# Substitutions in a nanobody designed against an AbiEi antitoxin domain protein

The target was an AbiEi antitoxin C-terminal domain-containing protein from Agrococcus.

Target sequence: MLSIAERSAMRLDGDLVDLADSARHVDRLVSPADRLRSLRLPLAPVHIVSGLAAAWIHGAAPLPRTIDVATLRHRRADVPAGCRALIRRIALDTCLVVDGVRVTSPRRTAVDLLADDPYDEVARAAIRLLVDDVREVRWAIPGSGRSRIERSIARLDALALPPISRP

Starting nanobody (numbered sequentially, without an antibody scheme): QVQLQESGGGLVQAGGSLRLSCAASGSINSNTNFGWYRQAPGKEREFVAGILGDGSTDYADSVKGRFTISRDNDTVYLQMNSLKPEDTAVYYCAAVVQNPYDPDYFLEYWGQGTQVTVSS

Co-folded model of the target and the binder:
Amino acid sequence: MLSIAERSAMRLDGDLVDLADSARHVDRLVSPADRLRSLRLPLAPVHIVSGLAAAWIHGAAPLPRTIDVATLRHRRADVPAGCRALIRRIALDTCLVVDGVRVTSPRRTAVDLLADDPYDEVARAAIRLLVDDVREVRWAIPGSGRSRIERSIARLDALALPPISRP
Amino acid sequence: QVQLQESGGGLVQAGGSLRLSCAASGSINSNTNFGWYRQAPGKEREFVAGILGDGSTDYADSVKGRFTISRDNDTVYLQMNSLKPEDTAVYYCAAVVQNPYDPDYFLEYWGQGTQVTVSS
């Protein structure tokens, strides 16, 4: 699966992908499957790649130092060495299958990045690349009043504001 | 466990109006968020409007001022005024439903779509 930016350039209907020069000419990691395989981790269908690692697989972020992986059984022991265990229930309909391994969808990944720490410029840039308009993510954030979700909403509202053109 | 059924699509002349409905059934609640998306032939599916459980709304720039999303209980509406030929698309209703005991566990549901055709 191509990144959202790559899909936009292709028009996803089969047009030739107009990739960035470095990604196209020297980087054989143009597909989500290629990126996932490059990790050389023993990931299996029970695993769900999440967070900035998922964003990287979608082409929306640089490769993070830590590869967050959730599992269908919600146990640390199910996660391979070299990954950080994410104890979180993730609904499968918010995931894609990439090379036999589950990865959170671009929209779900954006929701997770809004909620998780660290919330830095890498995360913010990734969210903007994962979705065409950050405002469309708002309906996808669950409506419960827990502080994690309130934090996500506040972060999203700040991303949706127009850039300040003068002080 | 959630089913979304769109209705109200049809053929209308430019400048006209249509009201789409999305009937939601199953395990939904007042915190459920809804959205409308549309897809024209040969184009990507694009966001149109969203409405949250608290009633707040968002709109794509292309429809702002012409379209209004609203909700009455388990039915979500999209009032479309001043329709243009470029609004021709299949319109999809979507919902996000959460587990009240685990806010990270939420599901996305999509309807089958309803055709809107705006003739010039």

Nothing was measured in the laboratory; all structures and effects on binding were computed predictions.

## Step 1: F106Y

F106, in CDR3 of the binder, lay against target T94, R108, V111 and P142. The substitution F106Y, which added a hydroxyl to the ring, was predicted to loosen the binder's hold relative to the starting design, which remained the baseline.

The tyrosine formed a hydrogen bond with target R108 but lost V111, and binder Q98 lost its contacts with target S144. The new polar contact may not have repaid the disturbed packing.

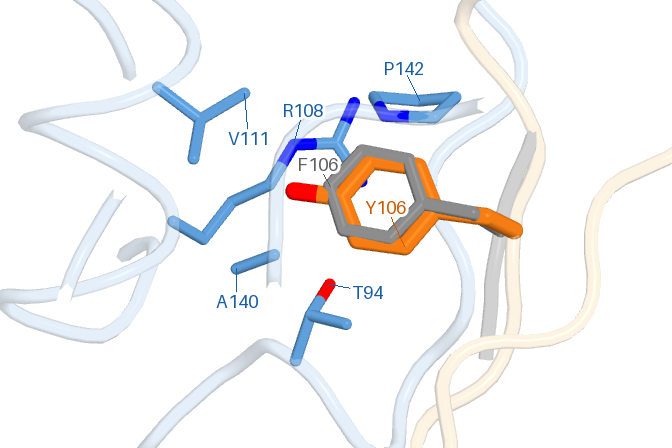
F106Y beside target T94, R108, V111 and P142, with the old side chain in gray, the new one in orange and target residues in blue. In every panel, a dashed line is a polar contact in that particular model; the text counts only contacts that most of the models share.

## Step 2: D102Y+D104T+F106H

This step changed three CDR3 residues. D102 only grazed target R89, whereas D104 formed salt bridges with target R88 and R148 and a backbone hydrogen bond to R108. F106 covered the target patch around V111 and P142. The computed verdict was a severely impaired binder, and the baseline was retained.

The variant could not be placed reliably on the target. Removing two negative charges near arginines and making the ring more polar could each have been costly, but their effects were not separable.

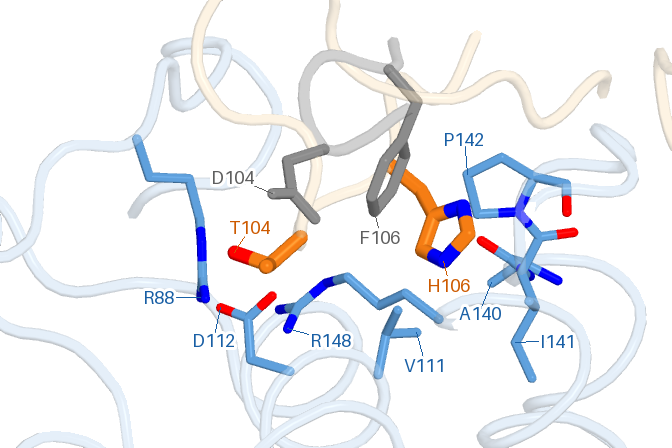
D104T and F106H, with the variant superimposed on the baseline pose, near target R88, V111, P142 and R148.

## Step 3: N33F

N33, in CDR1, rested on target W139 and hydrogen-bonded to the backbone of W139 and I141. Predicted engagement of the target waned sharply with N33F, which was discarded.

No dependable binding geometry emerged. Phenylalanine cannot reproduce the hydrogen bonds of an amide side chain, and its ring was probably too large to sit so near the target backbone.

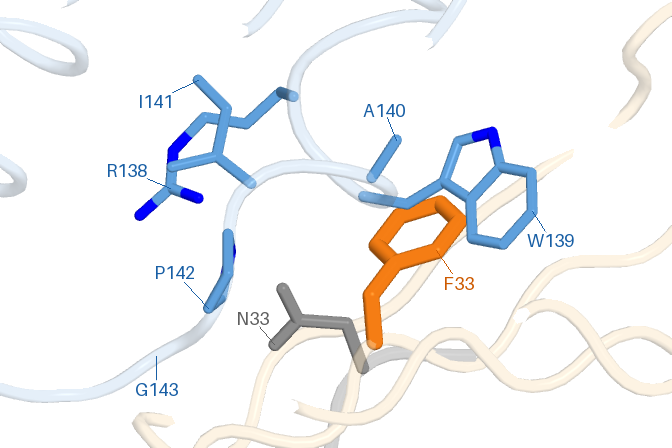
N33F, superimposed on the baseline pose, beside target residues R138 to G143.

## Step 4: D58A

D58, in CDR2, made only marginal contact with target R135 and R138. The main finding for D58A was a much weaker modelled interaction, so the aspartate was kept.

The variant's placement was uncertain, and the sparse original contacts did not explain so large a loss. One possibility is that the carboxylate offset the charge of the two arginines, an attraction that does not require tight packing.

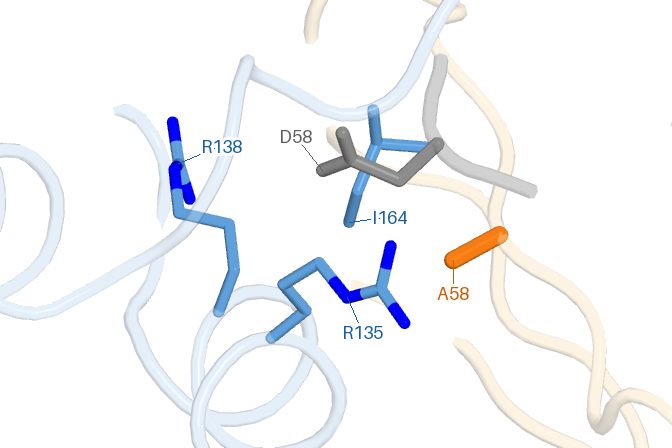
D58A near target R135, R138 and I164.

## Step 5: F106L

F106L put a smaller aliphatic group in place of the CDR3 ring that met target T94, R108, V111 and P142. Given this substitution, the nanobody was expected to bind far worse, and the baseline stood.

The complex was too uncertain for contacts to be assigned. Hydrophobicity alone was apparently insufficient in this background, where the shape of the ring may have helped seat the loop.

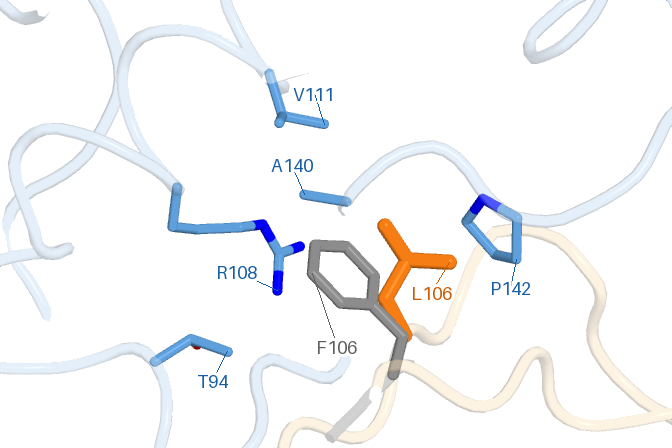
F106L among target T94, R108, V111 and P142.

## Step 6: F34L+L52R+F106Y

Each CDR received one substitution. Binder F34 lay at the fringe of target W139, L52 leaned on target R138 and W139, and F106 occupied the target patch around V111 and P142. Predicted affinity was higher than that of the baseline, and all three substitutions were carried forward.

R52 hydrogen-bonded to the backbone of target R138, I141 and G143, despite approaching the positive charge of R138. L34 remained peripheral, and Y106 touched target R108, V111 and P142. Binder N31 and Y37 gained hydrogen bonds to target S144 and R107, respectively, and binder V96 reached target P142. Arginine can donate to several backbone carbonyls at once, which offered a plausible explanation, but no substitution was isolated as the cause.

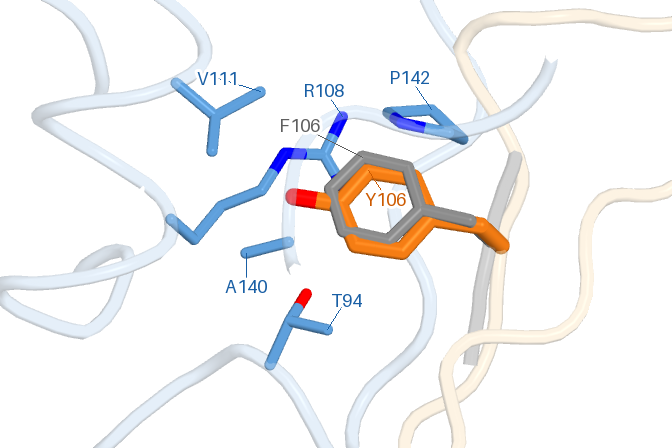
F106Y, as part of the triple substitution, near target T94, R108, V111 and P142.

## Step 7: A94I

The methyl group of binder A94, at the base of CDR3, sat against target W139. A94I left the modelled grip on the target much looser and was not adopted.

Isoleucine still touched W139, but binder R52 shifted its packing from target R138 to W139, and binder N31 lost its hydrogen bond to target S144. The added bulk probably crowded the tryptophan and altered the surrounding fit.

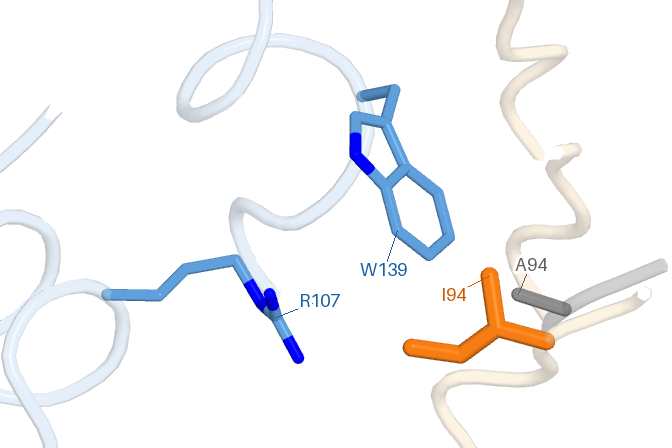
A94I beside target R107 and W139.

## Step 8: Q98S

Q98, in CDR3, contacted target P142 and hydrogen-bonded to the backbone of G143. The Q98S variant was predicted to be an improved binder and became the baseline.

Serine preserved both contacts and added a hydrogen bond to target S144. That residue also gained a hydrogen bond from the backbone of binder N99 and packing from binder P103, while binder R52 met target I141. The hydrogen bonds acquired by N31 and Y37 in step 6 disappeared. The shorter side chain may have let CDR3 settle closer to the target loop.

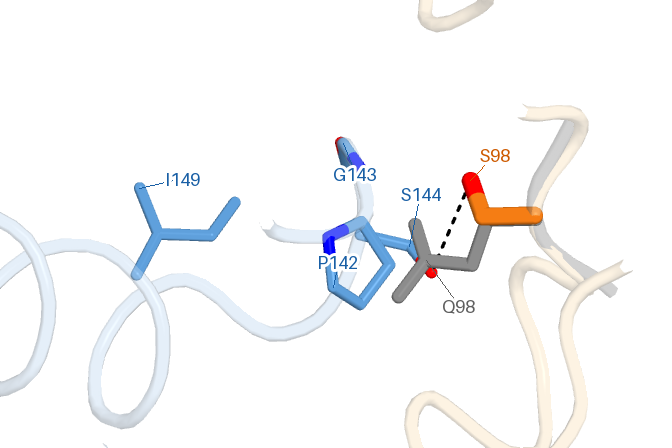
Q98S near target P142, G143 and S144.

## Step 9: V96L

In the baseline, V96 of CDR3 rested against target W139. Computed engagement persisted essentially unchanged with V96L, and valine was retained.

Leucine reached target A140 and P142 as well as W139, and the backbone of binder Y59 bonded to target R135. However, binder S98 lost its hydrogen bond to target S144, and binder Y106 withdrew from target V111. These gains and losses may have cancelled.

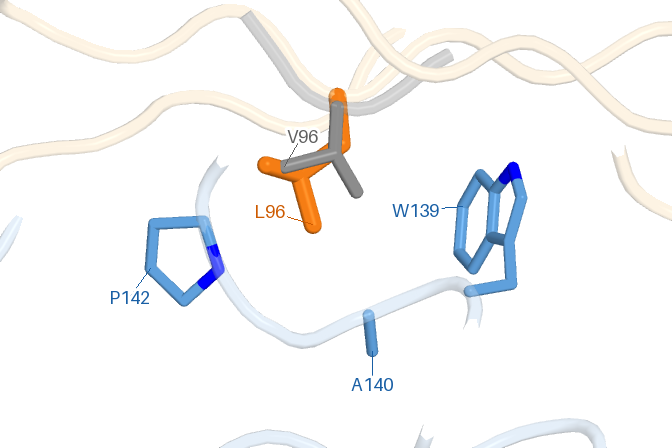
V96L beside target W139, A140 and P142.

## Step 10: P103H

P103, in CDR3, lay along target S144 and G145. P103H proved to leave the predicted interaction about as strong as before and was not carried forward.

Histidine touched the same two residues. Binder Y59 gained a backbone hydrogen bond to target R135, while binder S98 lost its packing with target P142 and its hydrogen bond to S144. The rigid proline ring thus seemed dispensable for this contact.

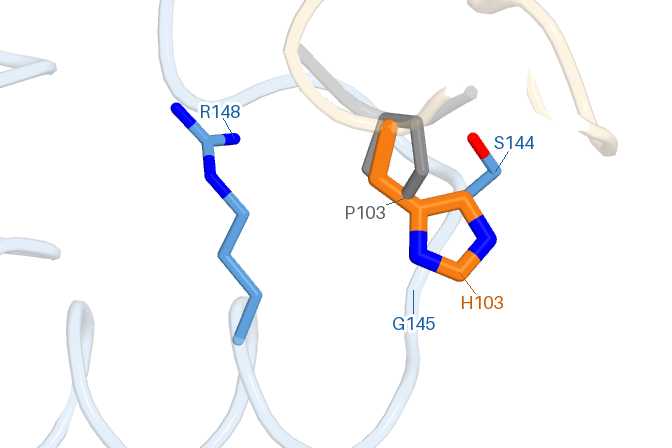
P103H near target S144, G145 and R148.

## Step 11: V96Y

V96Y introduced a large, polar aromatic group where the CDR3 valine touched target W139. With it, the nanobody was expected to bind less well, so the baseline was kept.

Tyrosine contacted target R107, W139 and A140 and hydrogen-bonded to R107. Binder Y37, R52 and P103 also gained hydrogen bonds, while S98 and Y106 suffered the same losses as with V96L. The contacts alone did not explain the decline; accommodating the larger ring may have imposed strain that leucine avoided.

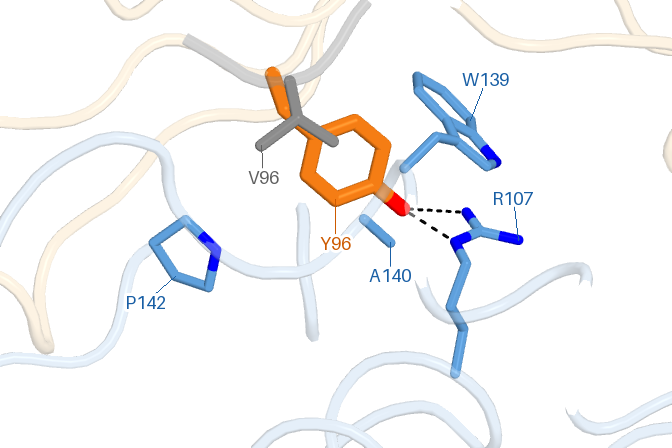
V96Y among target R107, W139, A140 and P142.

## Step 12: A94Q

A94Q placed a longer, polar side chain where binder A94 met target W139. Modelled affinity was lower than for the baseline, and alanine was retained.

Glutamine stayed against W139, and both it and binder Y37 hydrogen-bonded to target R107. Binder R52 moved its packing from target I141 to W139. Together with A94I, this suggested limited room beside the tryptophan, with flexible glutamine fitting less badly than branched isoleucine.

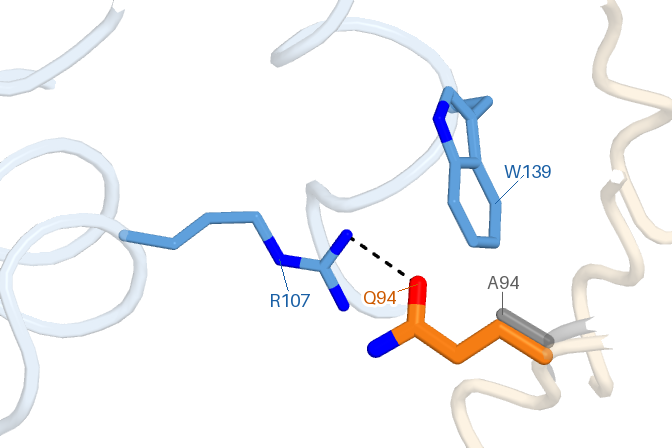
A94Q beside target R107 and W139.

## Step 13: Y106I

Binder Y106 now covered target T94, R108, V111 and P142 and hydrogen-bonded to R108. Y106I left the predicted hold about as it was, and tyrosine stayed in the baseline.

Isoleucine kept only the packing with R108 and P142, and binder R52 and N99 each lost a contact with the target. The contacts did not account for this tolerance, which contrasted with F106L. Either isoleucine suited the site better than leucine, or the intervening substitutions had reduced reliance on the ring.

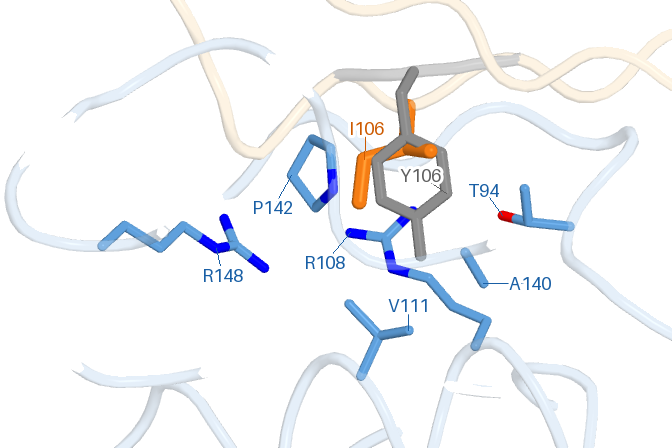
Y106I near target T94, R108, V111 and P142.

## Step 14: L107H

L107, in CDR3, lay against target A91 and D93. The prediction classed the L107H variant as an improved binder, and it became the baseline.

Histidine maintained both contacts and added a hydrogen bond to D93, with no changes elsewhere. It probably gave the carboxylate a polar partner, which leucine could not provide, while filling similar space.

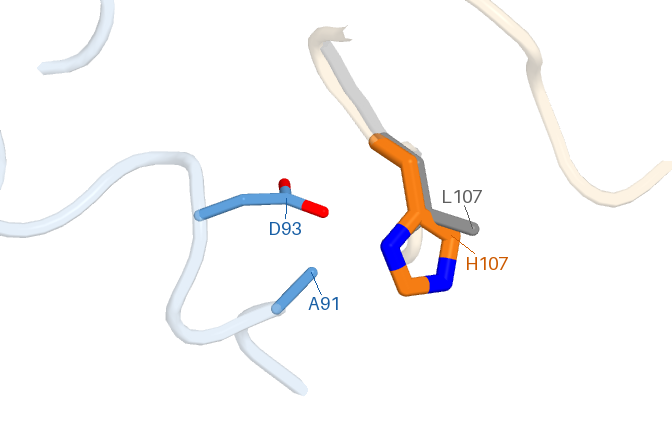
L107H beside target A91 and D93.

## Step 15: L34F

L34F restored the original CDR1 residue at a position whose backbone now hydrogen-bonded to target W139. Modelled engagement remained much the same, and leucine was kept.

Phenylalanine scarcely reached W139. Binder Y37 gained a hydrogen bond to that tryptophan, and binder E108 lost its packing with target T94. Leucine therefore seemed to add little in this background, which pointed indirectly to L52R as the useful change in step 6.

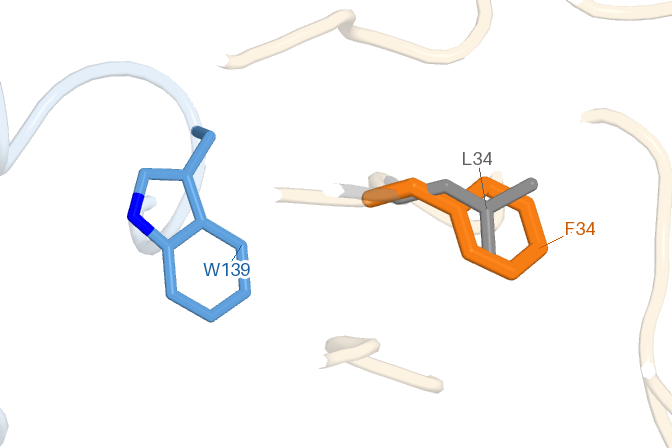
L34F near target W139.

## Step 16: A95G

A95, at the base of CDR3, had only glancing contact with target W139. A95G had no appreciable effect on the predicted strength of the interaction, and the baseline was unchanged.

Glycine was equally peripheral, although binder S98 gained a hydrogen bond to the backbone of target S144. The alanine methyl probably contributed little to the interface.

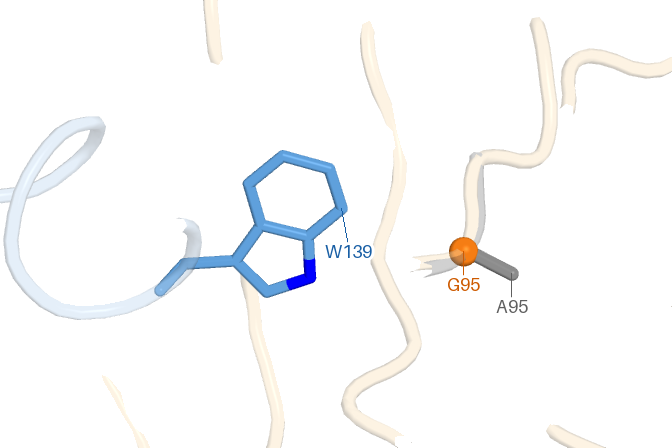
A95G near target W139.

## Final design: F34L+L52R+Q98S+F106Y+L107H

The best design came from step 14 and included the substitutions from steps 6 and 8. It was predicted to bind far better than the starting nanobody, and its interface was modelled with confidence.

Final sequence: QVQLQESGGGLVQAGGSLRLSCAASGSINSNTNLGWYRQAPGKEREFVAGIRGDGSTDYADSVKGRFTISRDNDTVYLQMNSLKPEDTAVYYCAAVVSNPYDPDYYHEYWGQGTQVTVSS

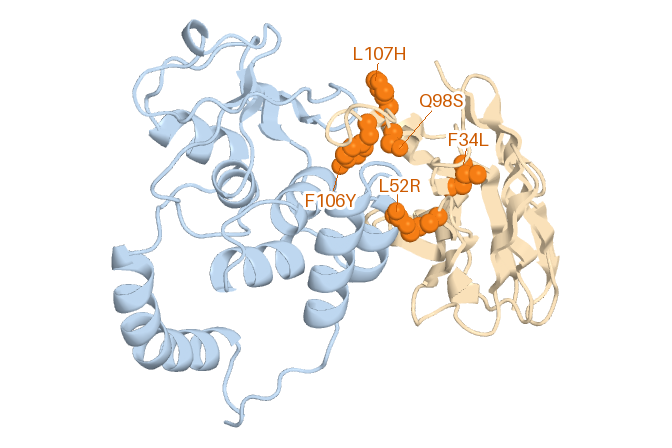
The whole final complex, with the target in pale blue, the binder in pale orange and the side chains that differ from the start as orange spheres.

## What the predictions favored

The predictions favored a close, uncrowded fit around target W139, supplied by binder N33, Y37, F47, A94 and V96. Alanine was preferred at position 94, and a modest aliphatic residue, valine or leucine, at 96. Along target R138 to S144, the favored binder offered hydrogen-bonding side chains: asparagine at 33, the small serine at 98 and arginine at 52, although the last was tested only in combination.

Acidic binder residues complemented the target's arginines: D58 paired with R138, D61 with R135, D104 with R88 and R148, and E108 with R107. Of these, only D58 was tested alone, and its removal carried a large predicted cost. Opposite target D93, histidine was preferred to leucine at binder position 107. Position 106 supplied packing against target R108 and P142, with preferences that may depend on context: phenylalanine initially outperformed tyrosine and especially leucine, whereas isoleucine later matched tyrosine.

The predictions argued against bulk at binder positions 33 and 94, tyrosine at 96, and removal of the negative charge at 58. Extra hydrogen bonds did not rescue oversized side chains beside target W139.